User: A tyrosine stands among several histidines on a helix of my target, a trafficking protein particle complex subunit from Eumetazoa. What does a nanobody need to bind there?

The target sequence is: MAVCVSVIGKENSPLYVWVGSGREELHLHYLAHTGLDVIQEKITSVTKTPGDTRDLYLGLLYATEEYKVFGYTTNTRIKFVIITDAANTTLRDNEIRMMFRRLHSLYTNVVCNPFYIPGHQISSREFDKGVAALVAGN

The starting nanobody is: EVQLVESGGGLVQPGGSLRLSCAASGFKVSYAFMSWVRQAPGKGLEWIGRITVVATANYNPSLQSLVTISRDNSKNTLYLQMNSLRAEDTATYYCARQKFWSSDFDYWGQGTTVTVSS

Model: We can compare each mutation with the working design, the best variant so far. All structures and binding outcomes here are computed, with no experiment behind them. Numbering runs sequentially along each chain, without an antibody scheme. The starting nanobody has no reliably predicted position on the target.

User: Does p.Val53Met, in the binder's CDR2, make it bind better?

Model: No, it is predicted to bind worse. Methionine is longer and more flexible than valine, but neither version is placed reliably enough for contacts to explain the loss. Val53 stays.

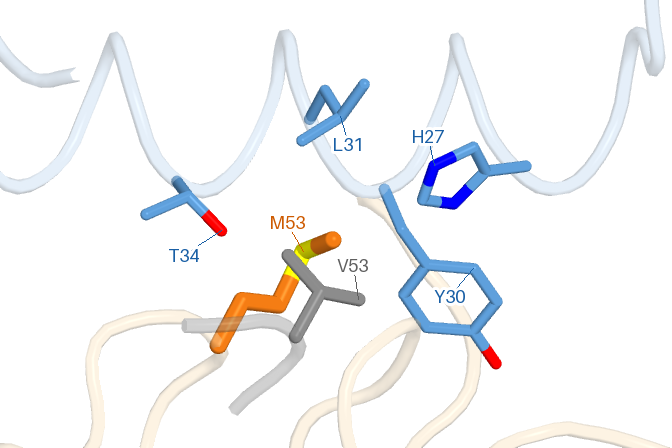
The binder's p.Val53Met mutation, with the old side chain gray, the new one orange, and target His27, Tyr30, Leu31 and Thr34 blue. Dashes in these pictures mark polar contacts in a single prediction; the discussion ignores those that don't recur across predictions.

User: Is p.Ser30Arg, in CDR1, worth pursuing?

Model: Not for binding, which is predicted to stay about the same. Trading a small hydroxyl side chain for a long, positive one leaves the nanobody's placement uncertain, so it keeps Ser30.

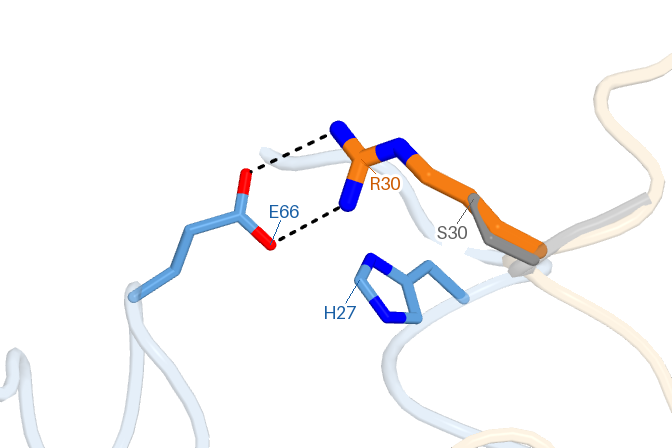
The p.Ser30Arg mutation with target His27 and Glu66.

User: Is binding lower or higher after p.Thr52Asn in CDR2?

Model: Higher, by prediction. The nanobody now takes a credible position, with its Asn52 just grazing target Thr34. Asparagine's amide offers hydrogen bonding farther from the backbone than threonine's hydroxyl, though this faint contact alone does not explain the gain. Asn52 enters the working design.

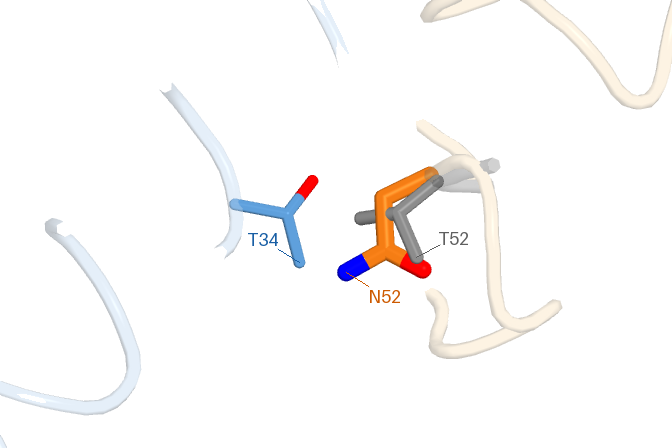
The p.Thr52Asn mutation with target Thr34.

User: Does p.Val54Ile, in the same loop, improve binding?

Model: Yes, predicted binding goes up. Valine rests against target Tyr62, while isoleucine reaches both Tyr62 and Thr34. Its extra carbon probably fills space between the target's strand and helix. Ile54 is carried forward with Asn52.

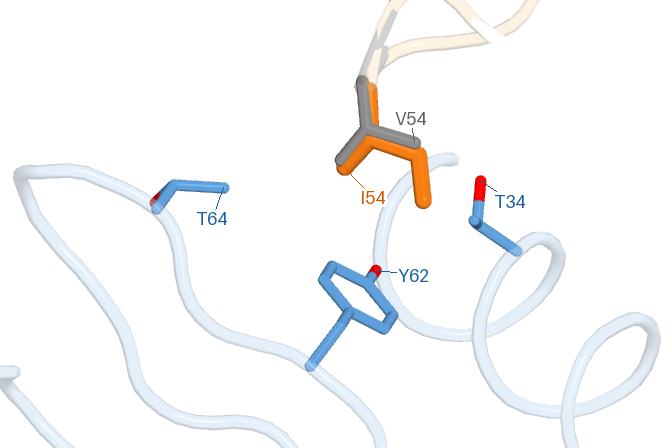
The p.Val54Ile mutation with target Thr34, Tyr62 and Thr64.

User: Is the CDR3 variant p.Phe100Met worth pursuing?

Model: No, it is expected to bind far worse. Both side chains lie against target Leu26, His29 and Tyr30, so the contact partners do not explain the drop. Flexible methionine may cost more to hold in place than a rigid ring. The working design keeps Phe100.

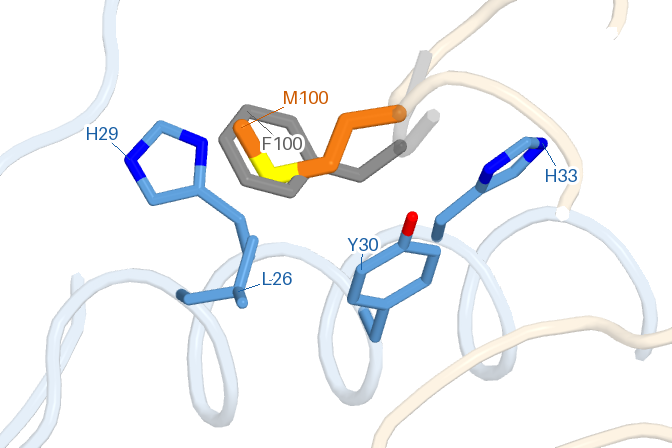
The p.Phe100Met mutation with target Leu26, His29, Tyr30 and His33.

User: Is binding lower or higher after p.Gln98Glu in CDR3?

Model: Neither; the prediction is essentially the same. Either residue makes a backbone hydrogen bond to target Tyr30, which plausibly leaves the side chain's charge unimportant. Gln98 stays.

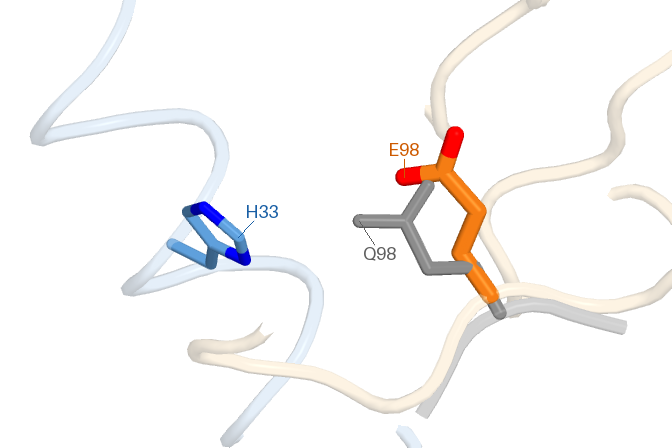
The p.Gln98Glu mutation with target His33.

User: Does p.Phe100Leu make the nanobody bind better?

Model: No, modelled binding is worse. Leucine still meets target Leu26, His29 and Tyr30, but binder Val53 loses its packing against target Thr34. A branched side chain in CDR3 may shift how CDR2 sits. The mutation is dropped.

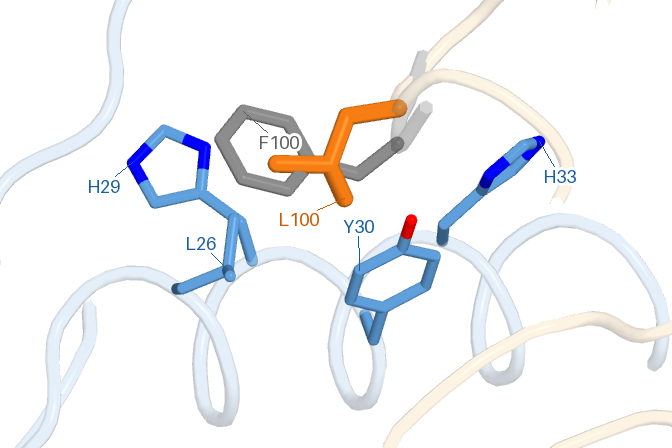
The p.Phe100Leu mutation with target Leu26, His29, Tyr30 and His33.

User: Is p.Asn52Leu worth pursuing for binding?

Model: No, predicted binding is far worse. Asparagine only brushes target Thr34, yet with leucine the nanobody no longer has a dependable placement. The two are similar in size, which suggests that the polar amide matters. Asn52 remains.

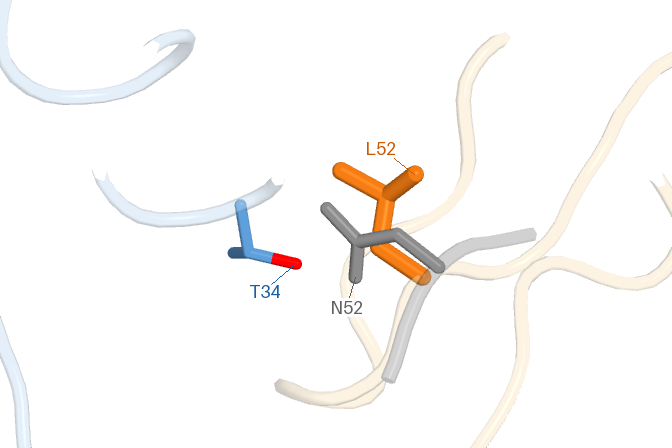
The p.Asn52Leu mutation with target Thr34.

User: Does binding come out lower or higher with p.Tyr31Leu in CDR1?

Model: Lower, in the prediction. Leucine sits against target His27 as tyrosine does. Elsewhere, binder Asn52 gains packing with target Thr34 and a hydrogen bond to target Asp37, and binder Trp101 gains packing with target His29, while binder Val53 loses target Leu31. These mixed changes do not clearly explain the decline. Tyr31 stays.

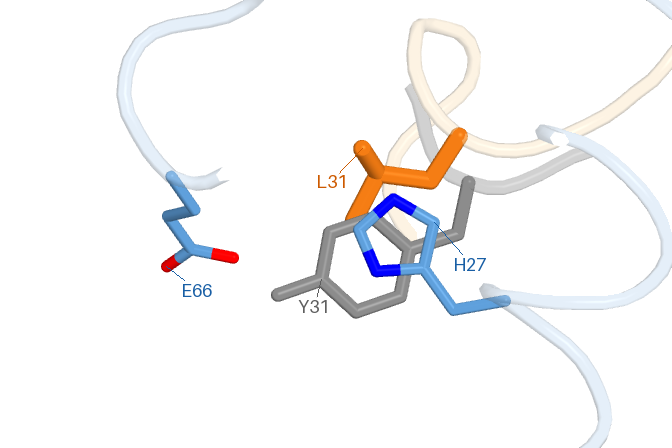
The p.Tyr31Leu mutation with target His27 and Glu66.

User: Does p.Asn52Ser improve binding?

Model: No, computed binding is far worse. The light contact with target Thr34 gives way to an uncertain placement of the whole nanobody. With serine, threonine and leucine all behind asparagine, the position seems to need polarity and reach together. The working design keeps Asn52.

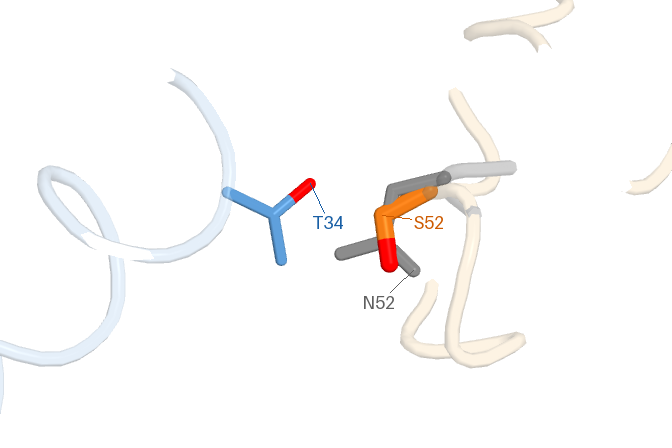
The p.Asn52Ser mutation with target Thr34.

User: Is p.Tyr31Arg a step worth taking?

Model: Not for binding, which is expected to be about unchanged. Arginine keeps the packing against target His27, adds a hydrogen bond to it, and forms salt bridges with target Glu24 and Glu66. Binder Asn52 also gains a hydrogen bond to target Asp37, and binder Trp101 gains packing with target His29. The cost of ordering arginine and stripping water from the charges may cancel these gains. Tyr31 is retained.

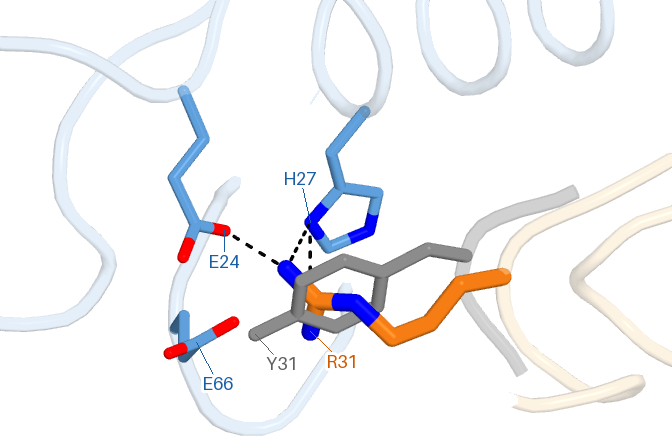
The p.Tyr31Arg mutation with target Glu24, His27 and Glu66.

User: Is binding lower or higher after p.Trp101Phe in CDR3?

Model: It is predicted to be lower. Tryptophan nestles among target Ile8, Pro14, Val17, Ala32, His33 and Leu36, with a hydrogen bond to His29 and a backbone hydrogen bond to His33. Phenylalanine keeps most of this but loses Val17 and the bond to His29. It lacks the ring NH and probably fills this largely hydrophobic pocket less well. Trp101 stays.

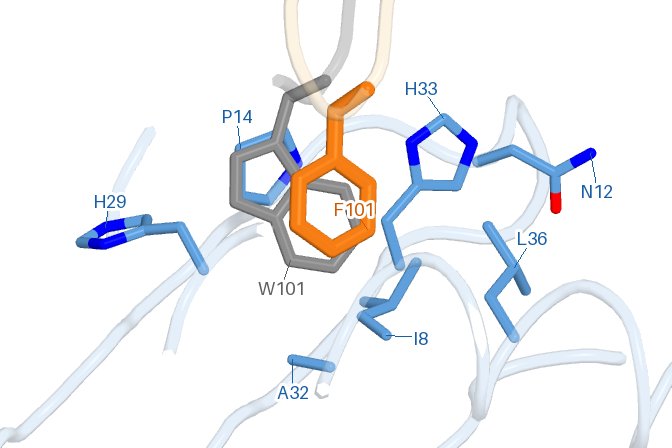
The p.Trp101Phe mutation with target Ile8, Pro14, His29, Ala32, His33 and Leu36.

User: Does p.Trp101Tyr make it bind better?

Model: No, modelled binding falls sharply. Tyrosine keeps the backbone bond to target His33 but loses target Val17 and Ala32, and it touches His29 without hydrogen bonding. Its hydroxyl may be poorly satisfied in these greasy surroundings, which would explain a larger loss than with phenylalanine. Trp101 is kept.

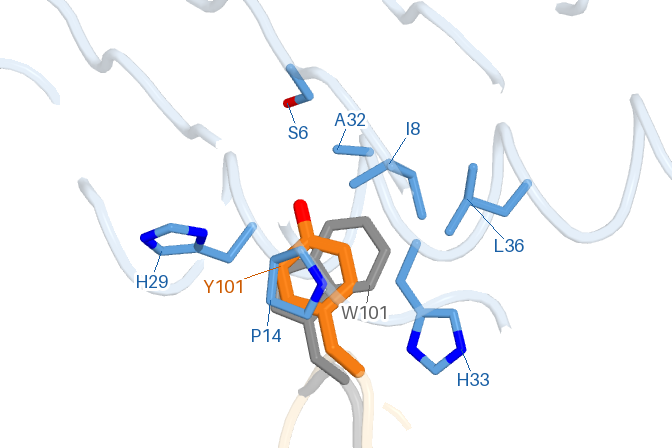
The p.Trp101Tyr mutation with target Ser6, Ile8, Pro14, His29, Ala32, His33 and Leu36.

User: Is the p.Phe100Pro variant worth pursuing?

Model: Yes, it is predicted to bind far better. Proline meets the same target residues as phenylalanine: Leu26, His29 and Tyr30. Hydrogen bonds appear from binder Tyr31 to target Glu66 and from binder Asn52 to target Asp37, while binder Val53 loses target Leu31. Proline restricts the backbone and may hold CDR3 in a shape that seats neighboring Trp101. That would fit the losses with methionine and leucine, which are hydrophobic but lack a ring's rigidity. Pro100 joins the working design.

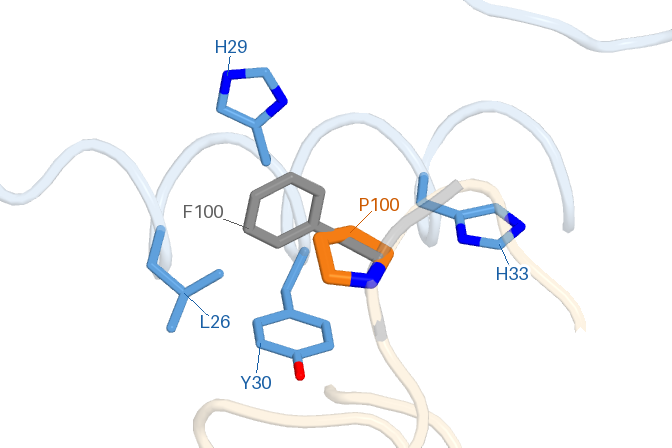
The p.Phe100Pro mutation with target Leu26, His29, Tyr30 and His33.

User: Is binding lower or higher after p.Ala57Thr in CDR2?

Model: Neither; computed binding is essentially the same. Neither residue makes lasting contact with the target. Binder Asn52 loses its bond to target Asp37 and binder Val53 its packing with target Thr34, without evident cost. Ala57 stays.

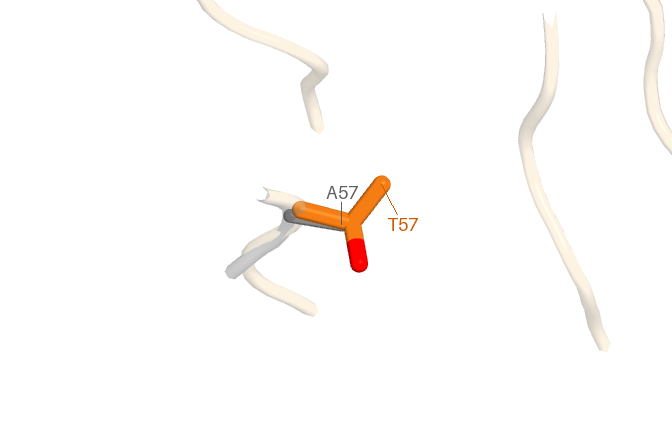
The p.Ala57Thr mutation, with no target residue near enough to draw.

User: With Pro100 in place, does p.Gln98Glu improve binding?

Model: No, predicted binding stays about the same. The backbone bond to target Tyr30 persists, again suggesting that the side chain's charge matters little. Binder Asn52 loses its bond to target Asp37, and binder Val53 its packing with target Tyr30. The working design keeps Gln98.

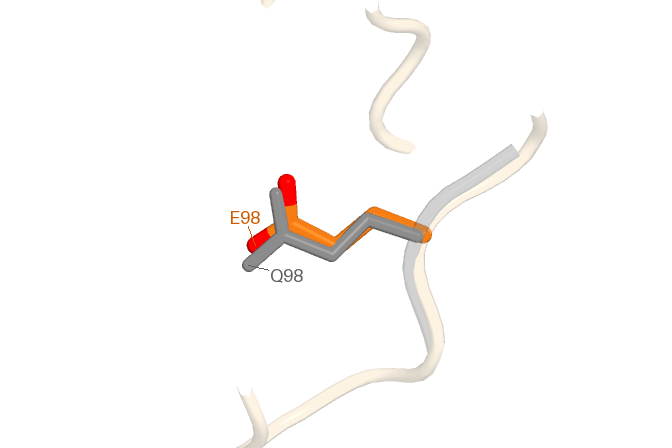
The p.Gln98Glu mutation, with no target residue near enough to draw.

User: Is p.Arg50Lys, in CDR2, worth pursuing?

Model: Not for binding, which hardly changes in the prediction. Arginine forms a salt bridge with target Asp37, whereas lysine scarcely reaches it. Binder Asn52 also loses its bond to that aspartate, and binder Val53 its packing with target Tyr30. The salt bridge may bring little net benefit because water competes for both charges. Arg50 stays.

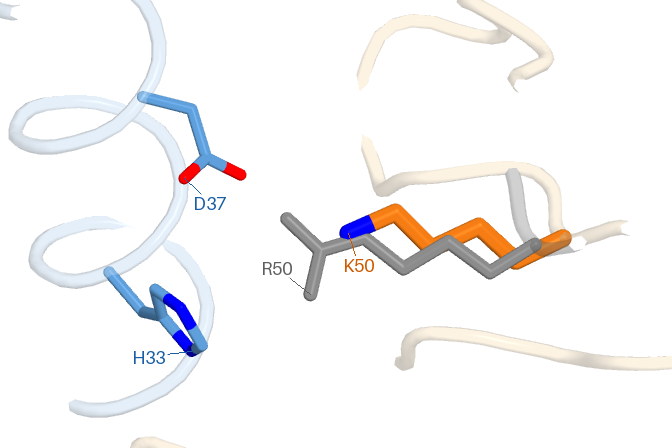
The p.Arg50Lys mutation with target His33 and Asp37.

User: Is binding lower or higher after p.Tyr31Ser?

Model: Neither; it is expected to be much the same. Serine keeps the contact with target His27 but gives up the hydrogen bond to target Glu66. Tyrosine, arginine and serine all serve here while leucine does worse, so polarity may matter more than size near the target's glutamates. Tyr31 is retained.

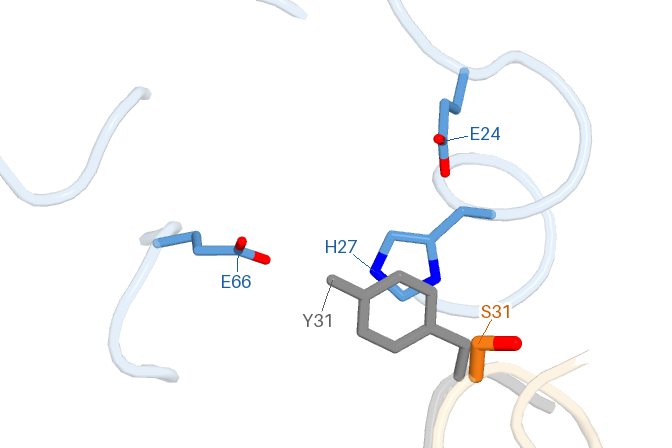
The p.Tyr31Ser mutation with target Glu24, His27 and Glu66.

User: Which design ranks best overall?

Model: The one carrying p.Thr52Asn, p.Val54Ile and p.Phe100Pro. It is predicted to bind far better than the start, with a confidently modelled interface.

Its sequence is: EVQLVESGGGLVQPGGSLRLSCAASGFKVSYAFMSWVRQAPGKGLEWIGRINVIATANYNPSLQSLVTISRDNSKNTLYLQMNSLRAEDTATYYCARQKPWSSDFDYWGQGTTVTVSS

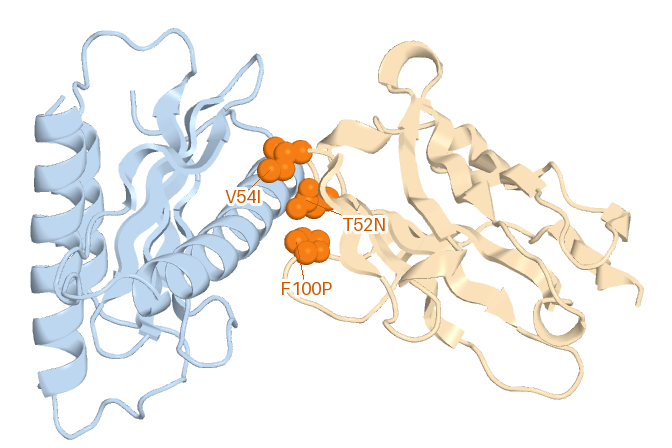
The final complex, with the target pale blue, the binder pale orange, and side chains that differ from the start as orange spheres.

User: What does this target want from a binder?

Model: The predictions favor a close fit around the helix bearing target Tyr30. That tyrosine is surrounded by binder Ala32, Phe33, Val53 and Pro100, and takes a backbone hydrogen bond from binder Gln98. In CDR3, the favored pair is proline at 100, probably for its rigidity, and tryptophan at 101, which fills a hydrophobic pocket and hydrogen bonds to target His29. In CDR2, it is asparagine at 52, within reach of target Asp37, and isoleucine at 54, spanning target Thr34 and Tyr62.

Binder position 31 accepts the polar residues tried, and the modest changes at 50, 57 and 98 leave predicted binding about level, so an extra salt bridge alone is no sign of improvement. The predictions argue against smaller aromatics at 101, methionine or leucine at 100, threonine, serine or leucine at 52, and leucine at 31. They also disfavor methionine at 53, though that comparison rests on uncertain structures.